The site on this target posed a problem of mixed chemistry. Leucine, valine and aromatic side chains formed a greasy surface across its helices, with arginines and acidic residues around it. A binder had to cover the nonpolar parts without leaving nearby charges buried and unpaired. The target was an RNA polymerase sigma factor 70 region 4 type 2 domain-containing protein from a Gammaproteobacteria bacterium, and the binder was an 85-residue minibinder.

Target sequence: MYITMPPRGPARNTDDEHASVFDRFVAQHLASLYRFAVGLSGSTVVAAELVRETLMRAWKRRAHLGESAQTADRLVAMLRELHGRQRPPAARDLTARHPHFAHVPLTYREPLLLQMVYGYSQAQLAEHFDVPLECMATRLAQARVMMEGTA

Starting binder: SSDDKAEAKVAKKVDDNPLAEVPPPILKLKKLAKAAEKNGDGGGGDDVEFIKFLIRLFIRLYALMKADDDDDFFSEDFKKLKKKK

All structures and binding outcomes here came from computational prediction, and none was measured. At the start, the binder's third helix lay along the target surface running from W59 to Y34, while the following loop and fourth helix reached toward target F101 and M116. Each step made swaps in the parent, the best design up to that point.

## Step 1

D46E/R56K/F78L was level with the parent by the score. Binder position 46 lost its salt bridge to target R62 and sat near the like-charged D15, while K56 preserved the bridge to target D23. In the fourth helix, L78 kept target M147 but let go of H100 and F101, suggesting that those contacts contributed little.

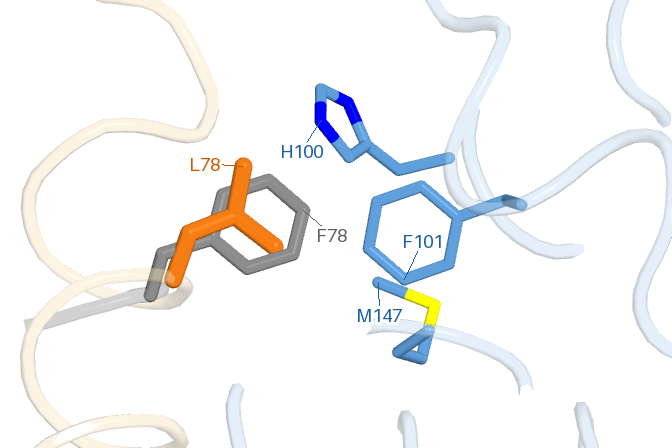
F78L beside target H100, F101 and M147, with the old side chain gray, the new one orange and target residues blue. Only one of the repeated predictions is pictured each time, with dashes for its possible hydrogen bonds; the text goes by what most predictions agree on, which may be fewer bonds.

## Step 2

L64N/F74M/L81S was far inferior by the score, and the variant could not be placed reliably. In the parent, binder L64 had rested against target L30, A31 and Y34, F74 against R35, H98 and F101, and L81 against L112, M116 and R144. Making both leucines polar plausibly removed too much nonpolar surface, though no swap was isolated.

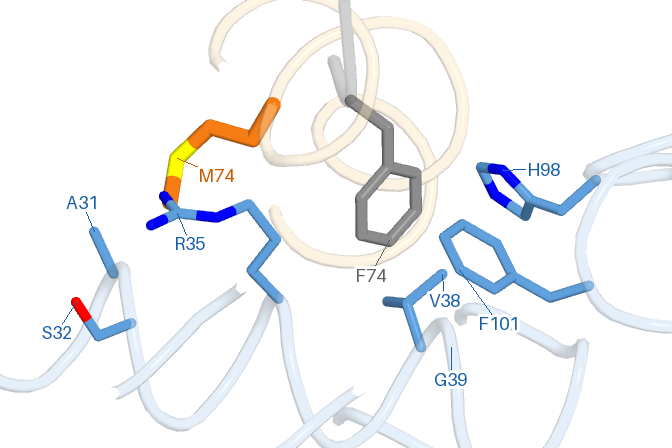
F74M, with the variant laid onto the earlier design's pose, near target R35, V38, H98 and F101.

## Step 3

By the score, E49D/R60L/L61V was also far inferior, leaving the binding mode uncertain. Binder E49 had touched target W59, R60 had paired with target D23, and L61 had met target L30, V51 and R52. Leucine could not replace the salt bridge and valine had less reach, so either loss may have mattered.

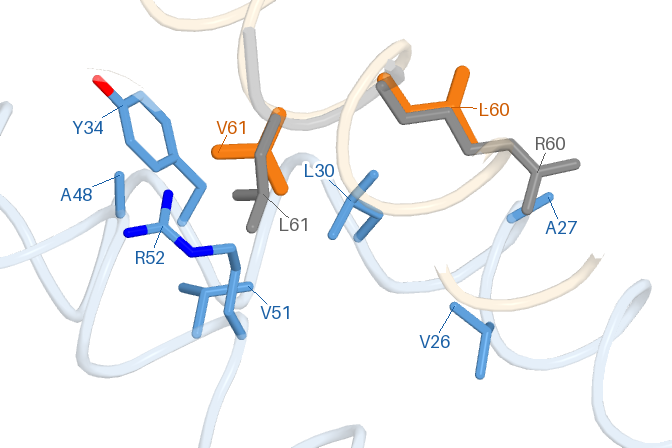
L61V and R60L near target A27, L30, V51 and R52.

## Step 4

R60Y/L61E/M65I gave a far inferior score and no dependable arrangement. Binder R60 again lost its charge, and M65, which had lain against target Y34, T44 and A48, became shorter and branched. A carboxylate at position 61 seemed a poor match for the largely nonpolar spot that leucine had filled.

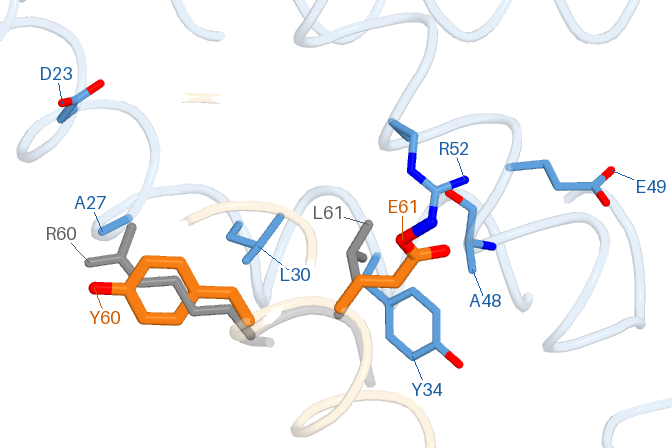
L61E and R60Y near target D23, A27, L30 and R52.

## Step 5

F53Y/L64G/D68E was inferior by the score, and its placement was again unresolved. Binder F53 had nestled among target F22, V26, L55 and W59, and D68 had hydrogen-bonded to target H98. Glycine removed the whole side chain at position 64 and tends to loosen helices, making it a plausible suspect.

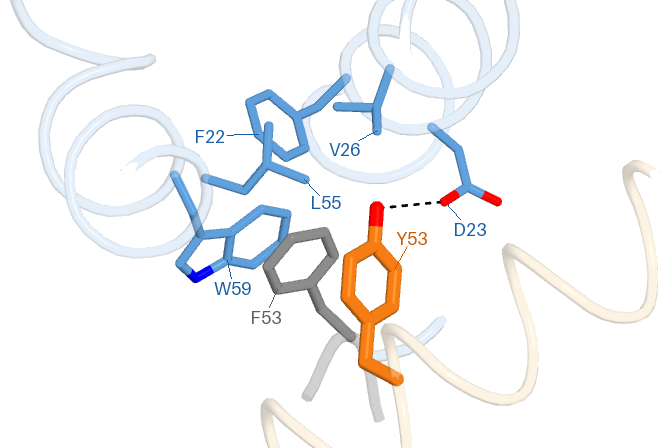
F53Y among target F22, V26, L55 and W59.

## Step 6

P25R/F58D/D72Q was superior by the score and became the parent. In the second helix, binder P25 had made no lasting contact, but R25 formed a salt bridge with target E49, despite lying against the positive target R52. Binder D58 kept the old phenylalanine's contact with R52 and added a salt bridge. Binder P18 also gained target V45, while position 72 stayed clear. Complementing the two adjacent target charges probably explained the gain, though the swaps were not separated.

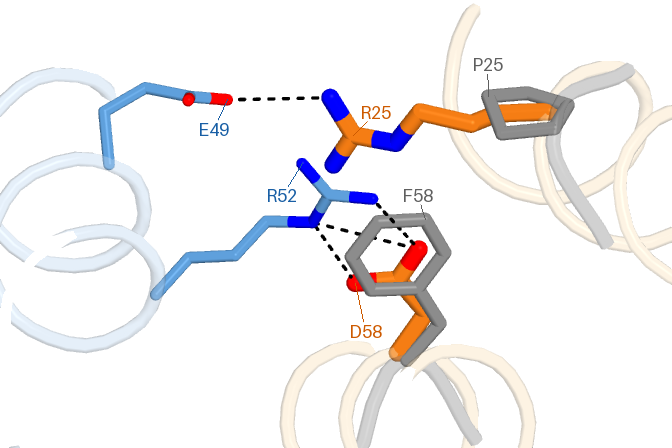
F58D and P25R beside target E49 and R52.

## Step 7

The score for R25K/L29M/D68E was inferior to that of the new parent. Binder K25 only grazed target E49, losing the salt bridge, and M29 lost leucine's faint contact with target R52. Binder E68 kept the hydrogen bond to target H98 but not one to Y34. Both polar swaps preserved charge, so side-chain geometry may have mattered.

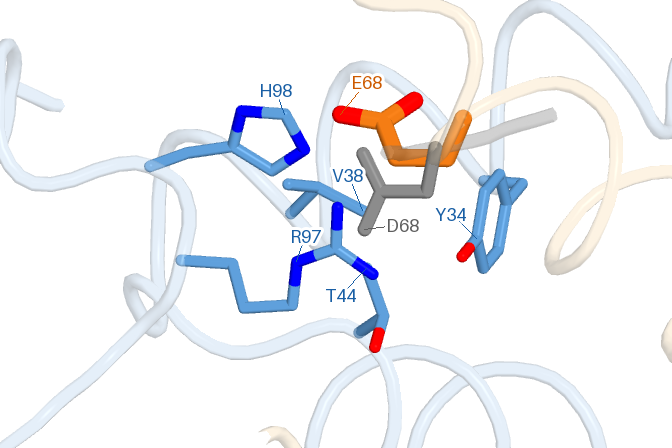
D68E near target Y34, T44 and H98.

## Step 8

E49Y/L57M/L61V proved inferior by the score. Binder Y49 kept target W59 and added a hydrogen bond to D16. In the middle of the helix, however, M57 lost target L30, and V61 traded target V51 and R52 for A48. A poorer fit at the two leucine positions probably outweighed the new bond.

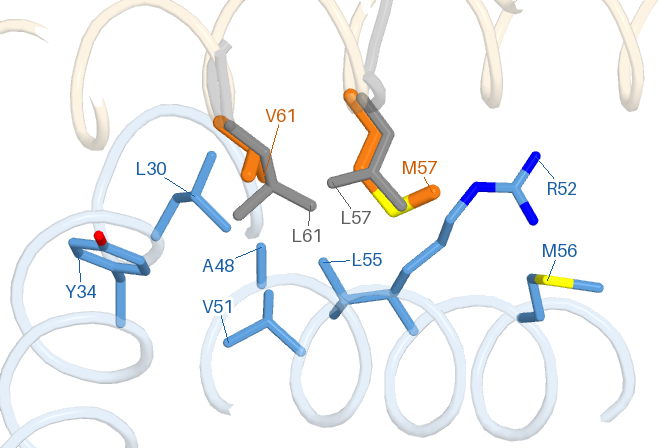
L61V and L57M near target L30, A48, V51, R52 and L55.

## Step 9

E49K/F53Y/R56Y left the score about unchanged, and the parent stayed. Binder K49 paired with target D16, while Y53 retained phenylalanine's contacts and hydrogen-bonded to the backbone of target L55. Binder Y56 gave up the bridge to target D23, and L57 and L61 both lost target L30. Gains and losses may have cancelled, and F53Y alone now seemed an unlikely explanation for step 5.

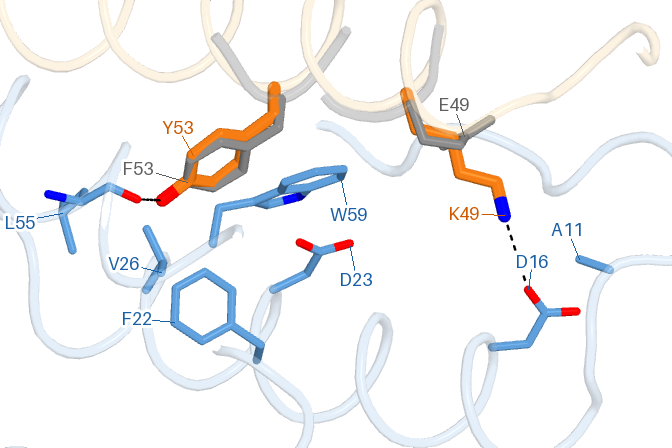
F53Y and E49K near target D16, F22, V26, L55 and W59.

## Step 10

R25E/L64S/D69K was far inferior by the score. The charge reversal at binder position 25 ended its contacts with target E49 and R52. Binder S64 retained only target Y34, abandoning L30 and A31, while position 69 lost a marginal touch on target R97. The lost salt bridge and uncovered nonpolar patch could both have contributed.

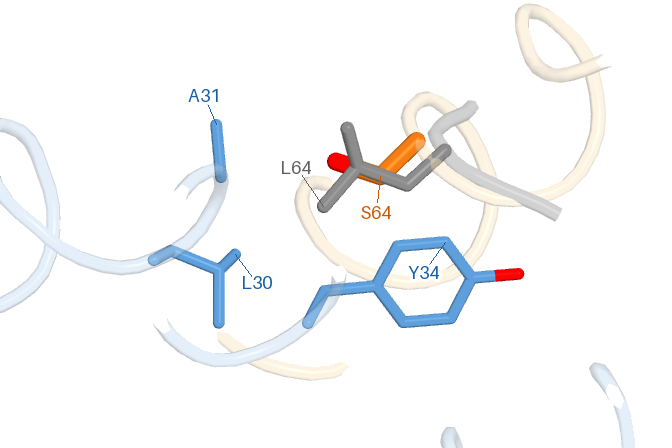
L64S beside target L30, A31 and Y34.

## Step 11

With L64I/F74K/K83A the score was comparable, and the parent was retained. Binder I64 covered target L30, A31 and Y34 just as leucine had, suggesting that this position needed nonpolar bulk. Binder K74 lost the ring's contacts with target R35, V38, H98 and F101, perhaps offset by Q72 reaching target Y34 and R35. Position 83 stayed off the interface.

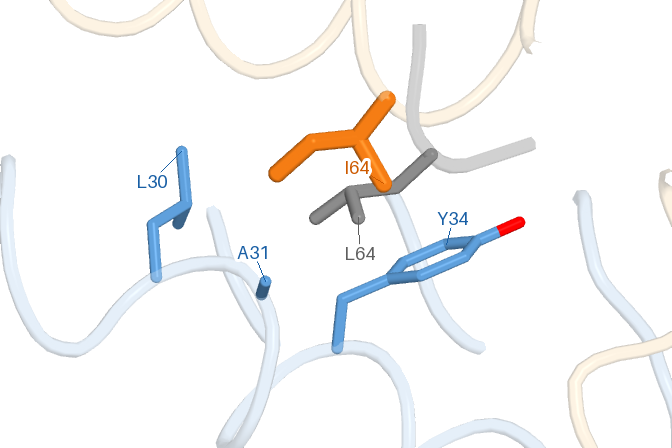
L64I beside target L30, A31 and Y34.

## Step 12

F50W/L61F/K84R scored as far inferior. Binder W50 kept target M56 and W59, and position 84 made no lasting contact either way. Binder F61 held target V51 but exchanged L30 and R52 for Y34 and A48, while D58 and M65 also lost some packing. The ring may have been too bulky for leucine's place.

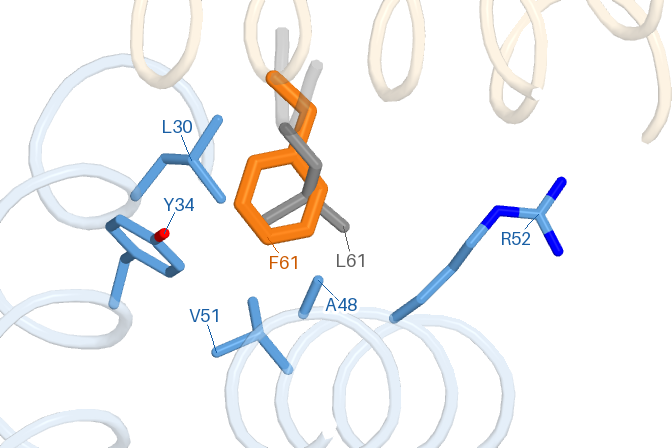
L61F among target L30, Y34, A48, V51 and R52.

## Step 13

D46P/R56K/F78G matched the parent by the score and was not carried forward. Binder P46 lost the bridge to target R62, G78 lost target M147, and both F74 and D77 lost target R35. Binder K56 still paired with target D23. As in step 1, positions 46 and 78 appeared tolerant.

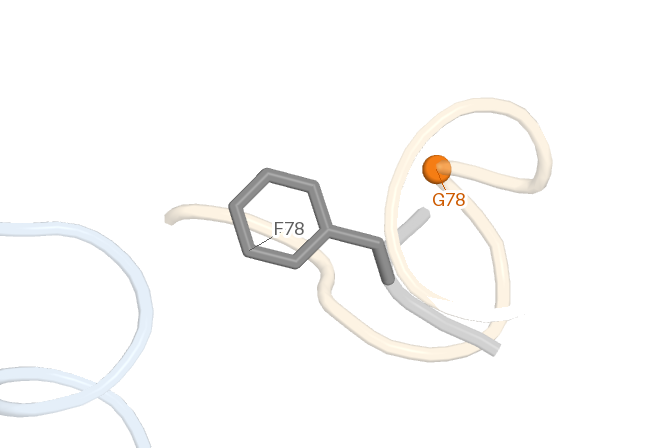
F78G, with the old binder laid onto the new pose and no target residue close enough to be drawn.

## Step 14

By the score, F53G/L57Y/F73Q was inferior. Binder G53 vacated the aromatic site, and the binder repositioned. Its Y57 reached target F22 and V26 and hydrogen-bonded to D23, but left L30 and R52. In the loop, Q73 kept target R35 while losing Y34 and H98. The tyrosine apparently could not make up for the missing rings.

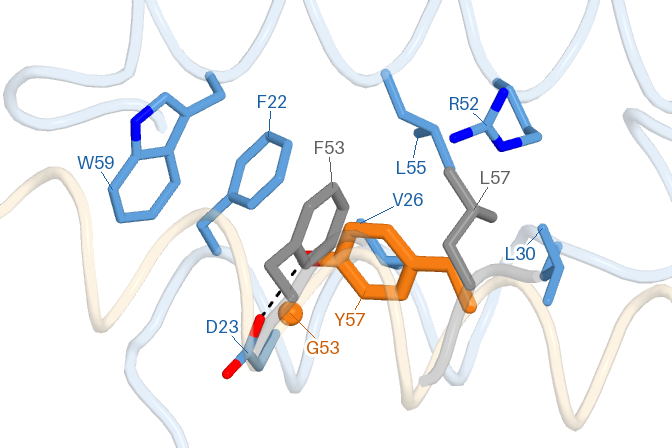
L57Y and F53G near target F22, D23, V26, L55 and W59.

## Step 15

R25H/E49Q/L57T also had an inferior score. Binder Q49 kept target W59 and gained a hydrogen bond to D16. However, H25 lost the bridge to target E49, and the small T57 only brushed target V26, L30 and L55. Those two losses offered the likelier explanation.

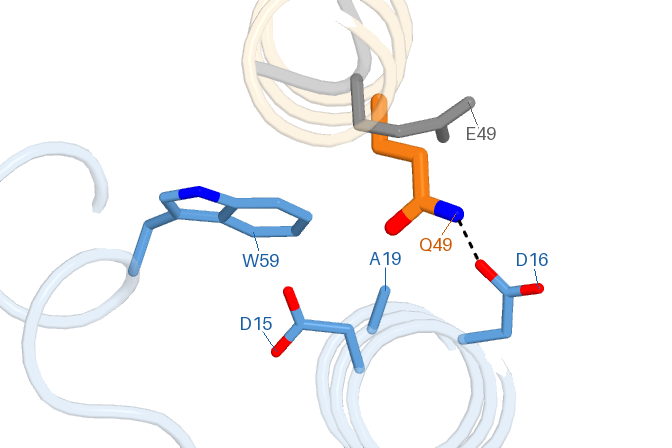
E49Q near target D15, D16, A19 and W59.

## Step 16

E49L/D68S/K82F was superior by the score and became the parent. Binder L49 lay against target D15 and D16 as well as W59, without bringing a negative charge to that acidic patch. Binder S68 kept the hydrogen bond to target Y34 and released T44 and H98. Where K82 had just skimmed target E148, F82 settled against target G39, G42 and A102, whose minimal side chains could leave room for a ring.

The binder also moved: its D77 switched salt bridges from target R35 to R144, while its F78 side chain and F73 backbone engaged R35. No single swap could be credited.

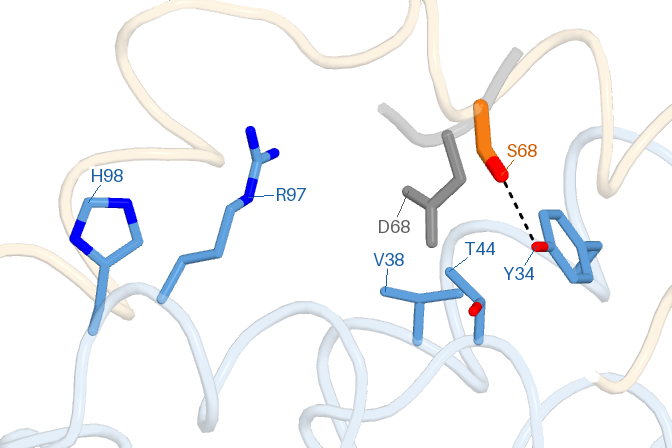
D68S near target Y34, T44 and H98.

## Step 17

F50Y/F74K/K84P was inferior by the score. Binder Y50 kept target W59 but lost M56, K74 lost target R35 and V38, and P84 lost target H100. The binder moved again, breaking its F73 backbone hydrogen bond to target R35. Because F74K had been tolerated in step 11, its cost, if any, presumably depended on the new pose or the accompanying swaps.

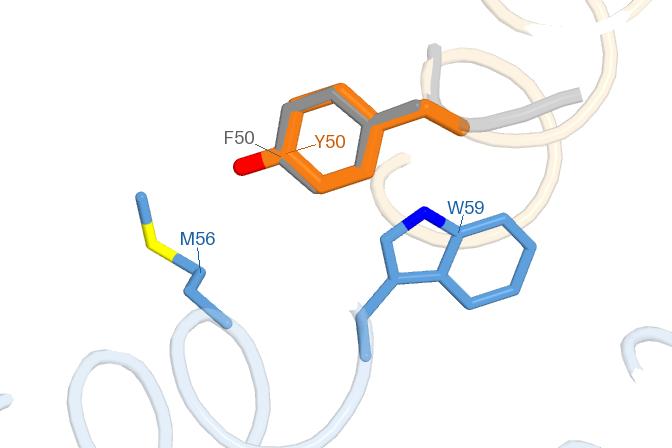
F50Y beside target M56 and W59.

## What the predictions favored

The best design came from step 16 and carried P25R/E49L/F58D/D68S/D72Q/K82F. It was far superior to the start by the score, with a confidently modelled interface.

Final binder: SSDDKAEAKVAKKVDDNPLAEVPPRILKLKKLAKAAEKNGDGGGGDDVLFIKFLIRLDIRLYALMKASDDDQFFSEDFKKLFKKK

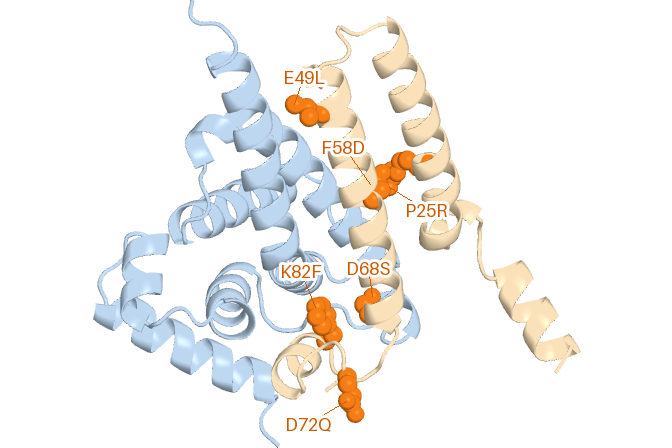
The final complex, with the target pale blue, the binder pale orange and side chains that differ from the start as orange spheres.

Although swaps were always tested in groups, the predictions favored a closely fitted nonpolar face on the binder's third helix. That meant phenylalanine at 50, phenylalanine or tyrosine at 53, leucines at 57 and 61, and leucine or isoleucine at 64, together covering the target from W59 through L30 to Y34.

Around this face, they favored binder R25 and D58 opposite target E49 and R52. Binder R60, paired with target D23, seemed worth keeping, although it was only replaced alongside L61. The best design also had uncharged L49 beside target D15 and D16, small polar S68 at target Y34, and aromatic F82 over target G39 and G42. Binder positions 46, 56 and 78 looked more forgiving, at least before step 16.

The changes to avoid, on these predictions, were small or polar residues at binder position 64, removal of the ring at 53, and replacement of R25, even by lysine. Every variant that altered L57 or L61 was also inferior by the score, even with another hydrophobic residue, suggesting that shape mattered there as much as greasiness.